# Changing a minibinder against a diacylglycerol kinase family protein

The target is a diacylglycerol kinase family protein from Cyanophyceae.

Target sequence: MKRSACLIFNPVAGQGDSEQELAQIRAILEPEIDLDIHFTTEEISADQLAHDAVQRGVDAIIASGGDGTLSAAAAAVVGSDIPFGIISRGTANAFATALELIRKVNI

Starting binder: MRRVLVVEEDENGNIRVTEYEEEEYEEEPEEGLELRIYAEGGEEYLDYYRRLAERIIRKAPGKRIIVDFLN

A model of the two together, with the target as the first chain:
């Protein structure tokens, strides 16, 4: 059975094509995990999405966005024992980071 | 070279940052007291993740933030 992860994605962050970046993240992660993707909006904050994911009992929480998004999501996860991964936007190493996160969770 | 940053609040409320390389950091995890963040590494990211971890501690005081750089 695949492990589950919640991806909190801020589509406004970054300078590139956010749809293309998300598609690349999905192509790498979805073969390996059950990825549940949630977007931040002006009305839905990263800390709320992370809090909800903690309550659902996901195996990992992954965030991609600016430092406000990342810090808010991370603060909601502290103390839950759920590993937290950061996928930086617009870098070649983001996908290697995603793969290593999966390996750490699956221990 | 894999690096680990350990960011925590000391007894005076000051933030302490310790950097380890490779196998220098031996884990002593305490349930409910820490957050482990897995992130892309590299020299250009150390200052960024130090600042990010400080922001997180301000929101969750009394915790330990461990940034585990994966490359």

All structures and binding effects here are computed, not measured.

## Round 1: R to I at position 36, A to T at 39, K to H at 59, K to N at 63

Binder R36 pairs backbones with target F84, A39 grazes the target, and K59 and K63 rest on target S71, A75 and V78. Are these changes a predicted upgrade?

No, a large downgrade, with no reliable placement to reveal why. The starting binder remains the parent sequence, which only an improvement replaces.

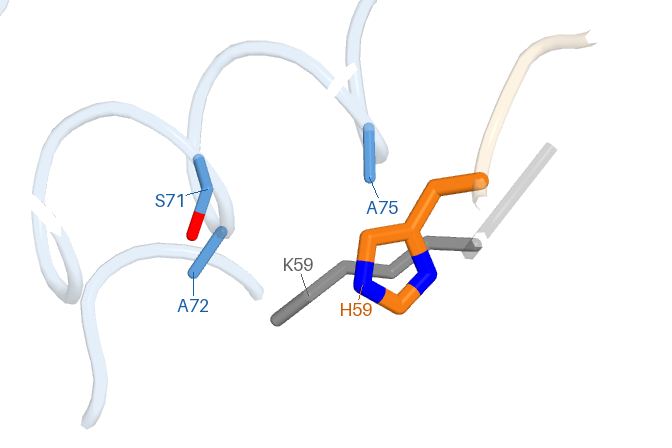
K to H at position 59, old side chain gray and new orange, with target S71, A72 and A75 in blue. Throughout, dashed lines are the polar contacts of just the one model drawn; some don't hold up in repeat predictions, and the text doesn't count them.

## Round 2: E to Q at position 34, I to T at 37, K to R at 63, L to R at 70

Binder E34 skims target G79, I37 meets target F84 and I86, K63 target V78, and L70 target T97 and E100. Does the modelled grip weaken or strengthen?

It weakens sharply, leaving the pose uncertain. Polar replacements at 37 and 70 may spoil hydrophobic packing.

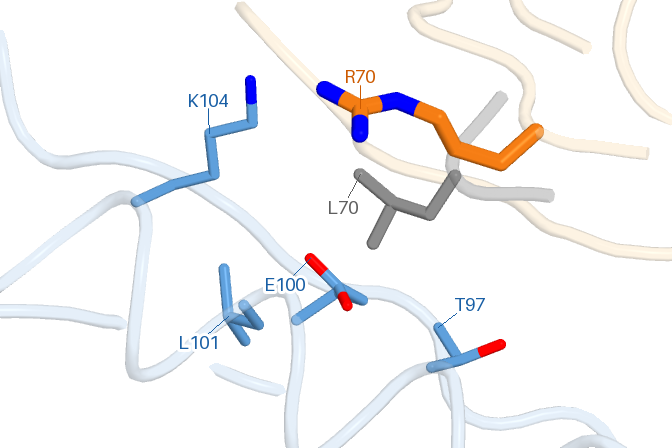
L to R at position 70, overlaid on the parent pose, near target T97 and E100.

## Round 3: R to M at position 2, E to R at 31, I to N at 56, I to Q at 65

Binder R2 and E31 face like charges, helix residue I56 contacts target S71 and A74, and I65 brushes target V78. True or false: these changes favor predicted binding.

False; they strongly disfavor it, and no dependable complex emerges. Losing two isoleucines may outweigh any relief from repulsion.

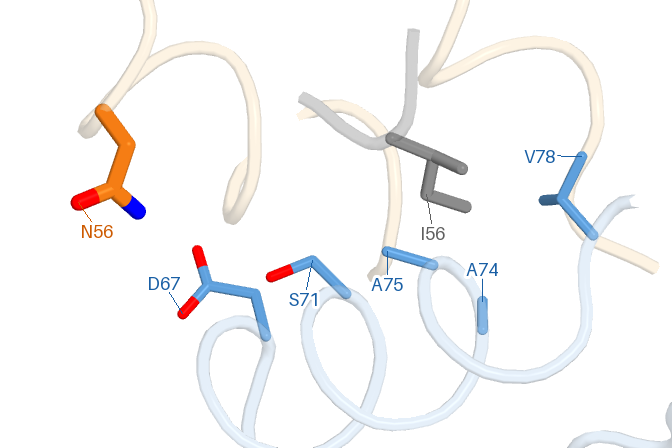
I to N at position 56, overlaid on the parent pose, near target S71 and A74.

## Round 4: G to M at position 32, E to S at 40

Binder loop residue G32 skims target G79 and D81, while strand residue E40 hardly reaches the surface around target N93. What's the predicted binding outcome?

A reduction, with uncertain placement. Such faint contacts do not explain it.

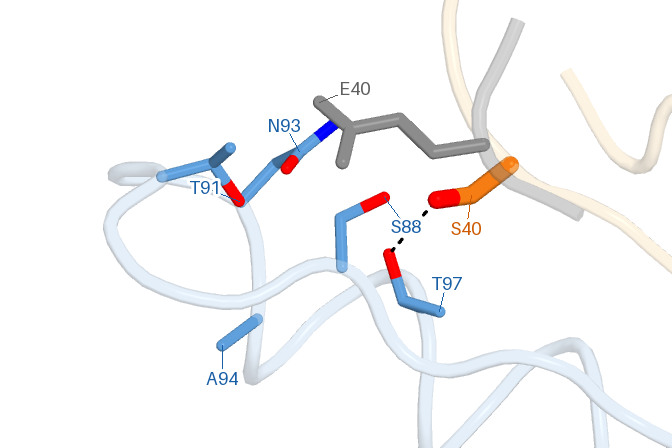
E to S at position 40, near target T91, N93 and T97.

## Round 5: L to F at position 35, R to Q at 36, E to T at 40, Y to D at 49

Binder L35 nestles against target A74, V77 and V78, R36 pairs with target F84, E40 grazes target N93, and Y49 covers target I86. Is this a computed upgrade?

No, a downgrade, without a trustworthy pose. Bulk at 35 or charge at 49 may suit these nonpolar surfaces poorly.

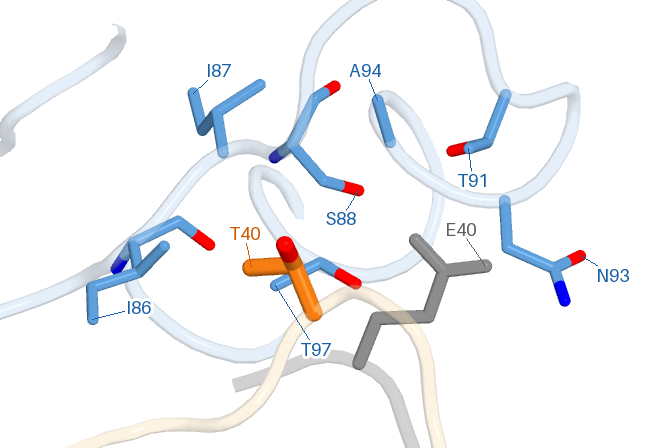
E to T at position 40, overlaid on the parent pose, near target I86 and N93.

## Round 6: E to P at positions 34 and 40, K to A at 63, L to F at 70

The binder's two glutamates make only glancing contact, K63 leans on target V78, and L70 on target T97 and E100. Is the expected grip weaker or stronger?

Stronger, and this becomes the parent sequence. P34 forms a backbone hydrogen bond with target G79, P40 meets target N93, A63 keeps target V78, and F70 adds target A96. Binder E31 also escapes the like charge of target D81. Broader packing and less repulsion probably help, though no change is isolated.

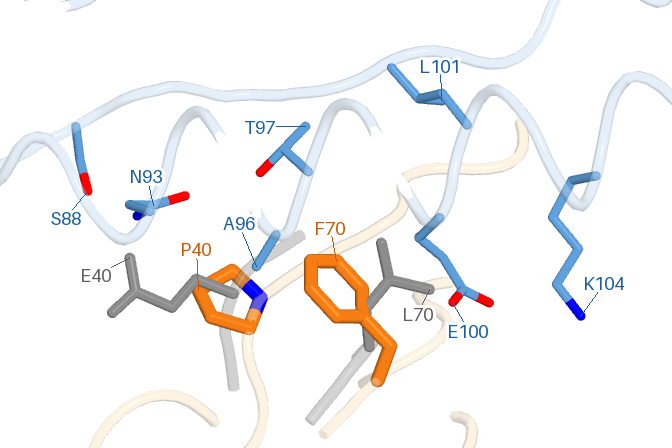
L to F at position 70 and E to P at 40, near target N93, A96, T97 and E100.

## Round 7: R to M at position 36, Y to N at 49, L to F at 52, R to V at 55

Binder R36 pairs with target F84. Along the helix, Y49 brushes target I86, L52 touches target S71, and R55 spans target D67 and S71. True or false: modelled binding benefits.

False; it suffers greatly, and placement becomes unreliable. The reshaped helix face may no longer fit.

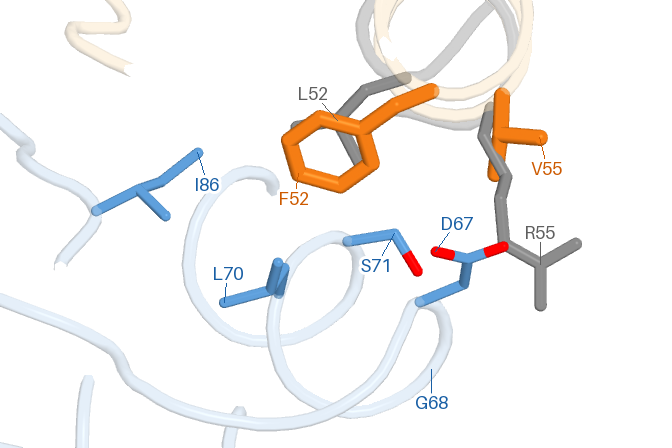
L to F at position 52 and R to V at 55, near target D67 and S71.

## Round 8: L to M at position 35, I to K at 37, P to Y at 40, L to K at 52

Binder L35 and I37 cover the target's nonpolar patch around V77 and F84, P40 meets target N93, and L52 target S71. What happens to computed binding?

It falls steeply, with no convincing pose. Burying charged lysines is a plausible cost.

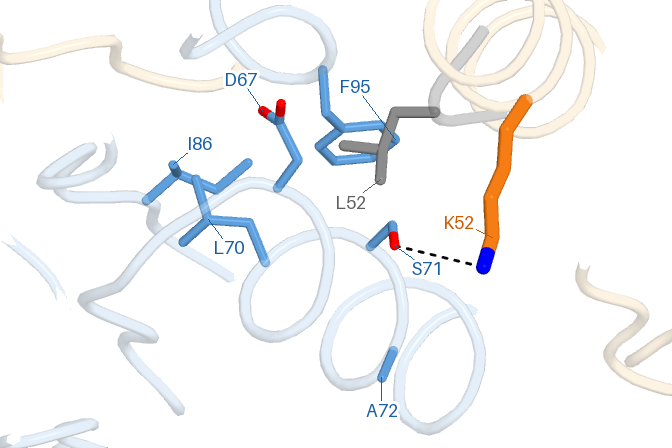
L to K at position 52, near target D67, L70 and S71.

## Round 9: L to R at position 35, Y to L at 49

Binder L35 sits against target A74, V77 and V78, while Y49 just reaches target I86. Is this pair a predicted upgrade?

No, a major downgrade, with the complex unresolved. That greasy patch probably cannot compensate for stripping water from arginine.

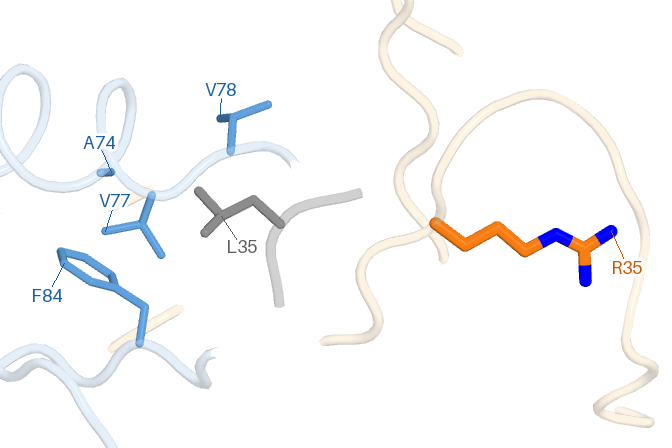
L to R at position 35, overlaid on the parent pose, near target A74, V77 and V78.

## Round 10: R to P at position 2, L to F at 33

Binder R2 forms a salt bridge with target E100 but lies near positive target K104. Loop residue L33 touches target G79. Does the predicted grip loosen or tighten?

Neither; it is essentially unchanged, so the parent sequence stays. P2 makes no lasting contact, while F33 adds target V78 and P40 adds target T97. Gains and losses may cancel.

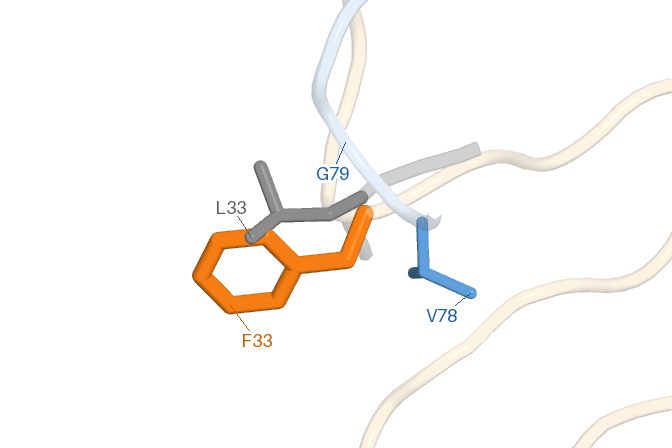
L to F at position 33, near target V78 and G79.

## Round 11: R to S at position 2, A to K at 63

Binder R2 bridges to target E100, and A63 rests on target V78. True or false: these loop changes favor computed binding.

False; they heavily disfavor it, leaving no credible pose. Since R2 is dispensable in round 10, suspicion falls on lysine's bulk, but the starting binder accommodates K63 and serine may have its own cost.

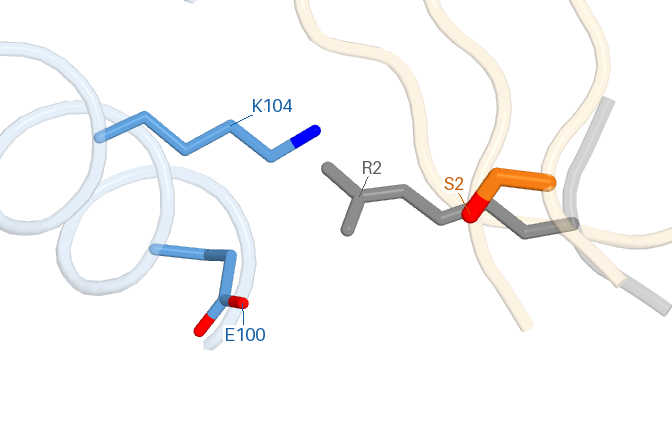
R to S at position 2, near target E100 and K104.

## Round 12: Y to D at position 38, I to S at 56

Binder Y38 lies against target P83, E100, L101 and K104 and pairs backbones with target F84. I56 covers target S71, A74 and A75. What's the expected binding outcome?

A large reduction, with placement in doubt. Both small, polar replacements probably leave gaps, and aspartate may repel target E100.

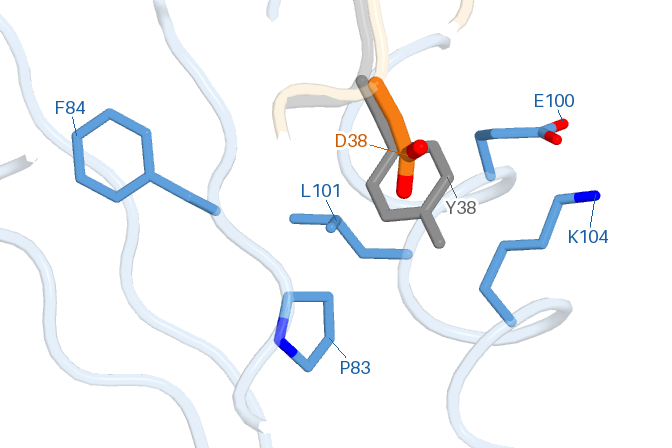
Y to D at position 38, overlaid on the parent pose, near target P83, L101 and K104.

## Round 13: K to Y at position 59, D to Q at 68

Binder K59 runs along target S71, A72 and A75, while D68 grazes target K104. Is this a modelled upgrade?

No, a downgrade. Y59 keeps the same partners and Q68 has no persistent one, so the contacts offer little explanation.

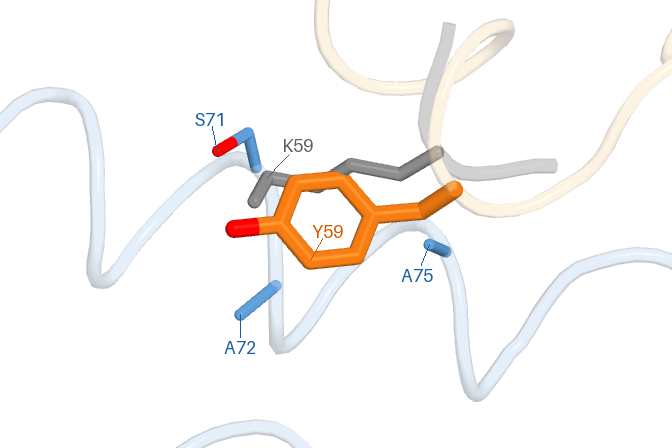
K to Y at position 59, near target S71, A72 and A75.

## Round 14: V to I at position 67, F to L at 69

Both residues occupy the binder's last strand, without steady target contact. Do the changes weaken or strengthen the computed grip?

They strengthen it and enter the parent sequence. Neither new residue engages the target, but binder P40 gains target I86, perhaps through altered packing within the binder.

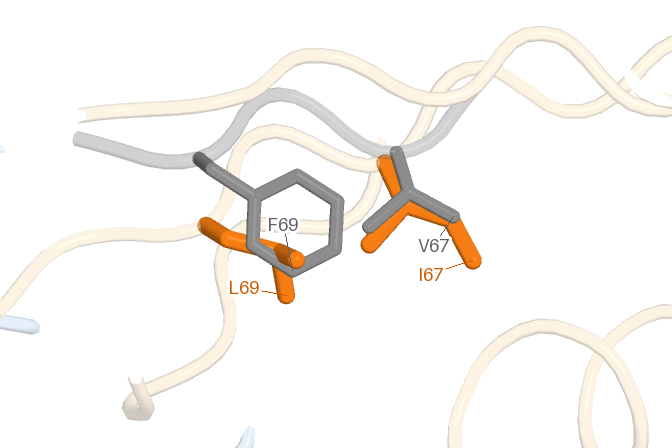
V to I at position 67 and F to L at 69, with no target residue close enough to draw.

## Round 15: P to I at position 40, Y to W at 49, R to Q at 55, I to M at 56

Binder P40 contacts target I86 and N93, I56 covers target S71, A74 and A75, and Y49 and R55 touch only lightly. True or false: predicted binding improves.

False; it worsens greatly. I40 trades target I86 for A96 and T97, W49 settles on target I86, and Q55 stays peripheral. M56 loses target A75, Y48 loses target D67, and D68 loses its bridge to target K104. The substitutions may displace the binder's helix.

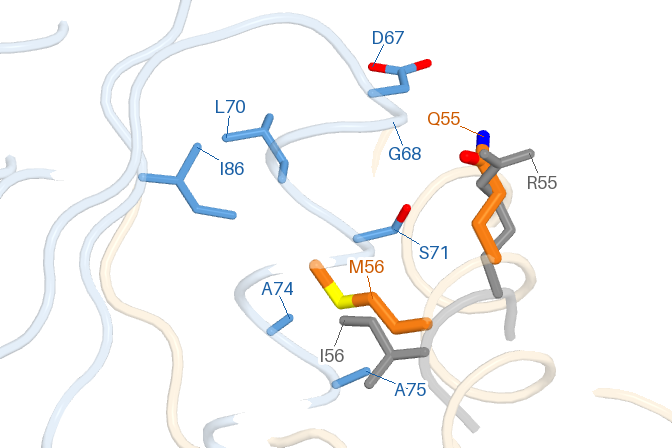
I to M at position 56 and R to Q at 55, near target D67, S71 and A74.

## Round 16: L to M at position 35, F to R at 70

Binder L35 meets target A74, V77 and V78, while F70 covers target A96, T97 and E100. What's the modelled binding outcome?

A steep reduction. M35 adds target F84, but R70 merely skims target K104, and R2 loses its bridge to target E100. Lost packing at 70 seems the likelier cause.

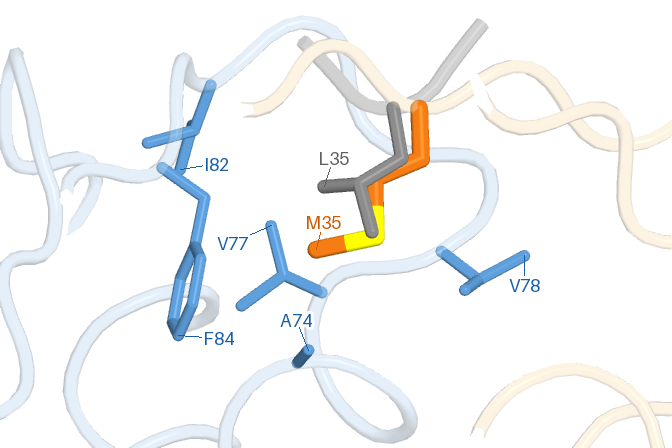
L to M at position 35, near target A74, V77, V78 and F84.

## Round 17: P to V at position 34, D to P at 68

Binder P34 now lacks steady contact, while D68 forms a salt bridge with target K104 near like-charged E100. Is an upgrade expected?

No, a severe downgrade. V34 makes a backbone hydrogen bond to target G79, but P68 disengages, P40 loses target I86, and A60 loses target A75. Proline, lacking a backbone hydrogen donor, may distort the last strand.

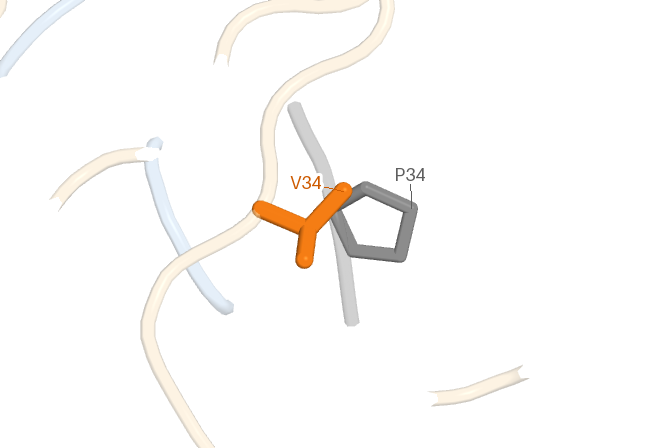
P to V at position 34, with no target residue close enough to draw.

## Round 18: R to I at position 16, G to I at 32, R to E at 58, D to Y at 68

Of these binder residues, only D68 consistently engages the target, attracting its K104 and repelling its E100. Does the predicted grip weaken or strengthen?

It strengthens, giving a new parent sequence. None of the replacements holds a steady contact, yet binder L33 gains target S80 and R36 forms a salt bridge with target D81. The benefit may be indirect, and the bridge from position 68 appears dispensable.

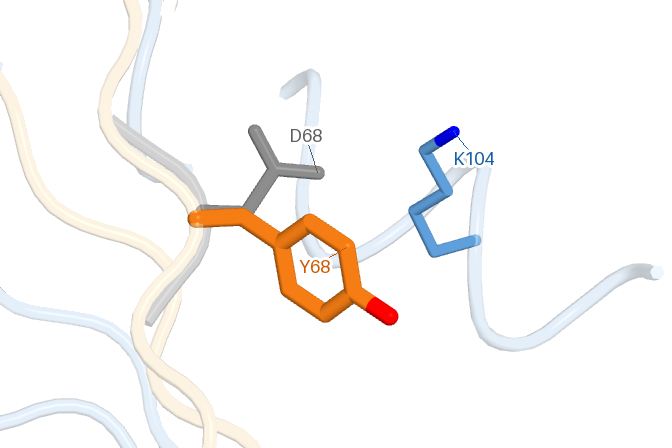
D to Y at position 68, near target K104.

## Round 19: L to I at position 69, F to H at 70

Binder L69 has no regular target partner, while F70 covers target A96, T97 and E100. True or false: this pair favors modelled binding.

False; it is about the same, and the parent sequence stays. H70 retains target A96 and T97, while A39 loses target I86. Histidine's ring may substitute adequately for phenylalanine's.

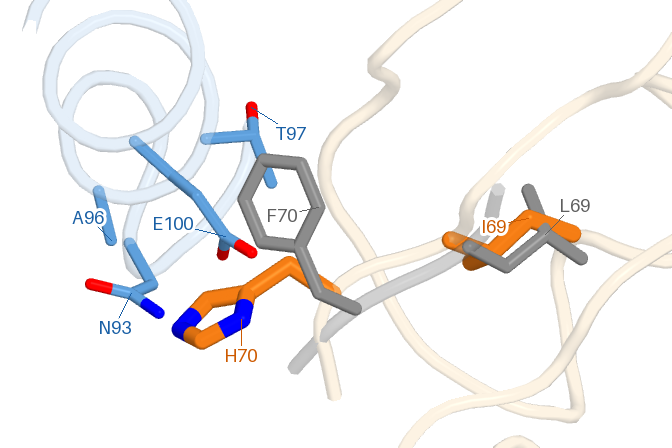
F to H at position 70 and L to I at 69, near target A96, T97 and E100.

## What the predictions favor

The best design carries the changes from rounds 6, 14 and 18. It has a confidently modelled interface and is predicted to bind far better than the starting binder.

Final sequence: MRRVLVVEEDENGNIIVTEYEEEEYEEEPEEILPLRIYAPGGEEYLDYYRRLAERIIEKAPGARIIIYLFN

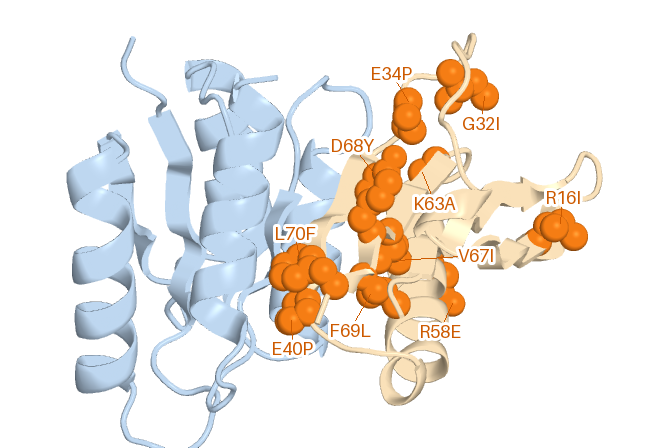
The final complex, target pale blue and binder pale orange, with side chains that differ from the start as orange spheres.

The predictions favor a binder strand whose backbone, at positions 36 and 38, pairs with target F84 and I86. Its side chains supply nonpolar cover: L35 on target A74, V77 and V78, I37 on target F84 and I86, aromatic Y38 on target P83, L101 and K104, and compact P40 on target I86 and N93.

Alongside, they favor aliphatic L52 and I56 on the binder's helix, joined by the long chain of K59, against the target helix from L70 to A75. Small A63 suits target V78, and a ring at binder position 70 suits target A96 and T97. Polar contacts complete the interface: binder R2 with target E100, R36 with target D81, and Y48 and R55 with target D67.

The predictions discourage charged or small polar residues at binder positions 35, 37, 38, 52 and 56, arginine at 70 and proline at 68, while changes away from the interface can help. Because every round combines changes, each of these preferences remains an inference.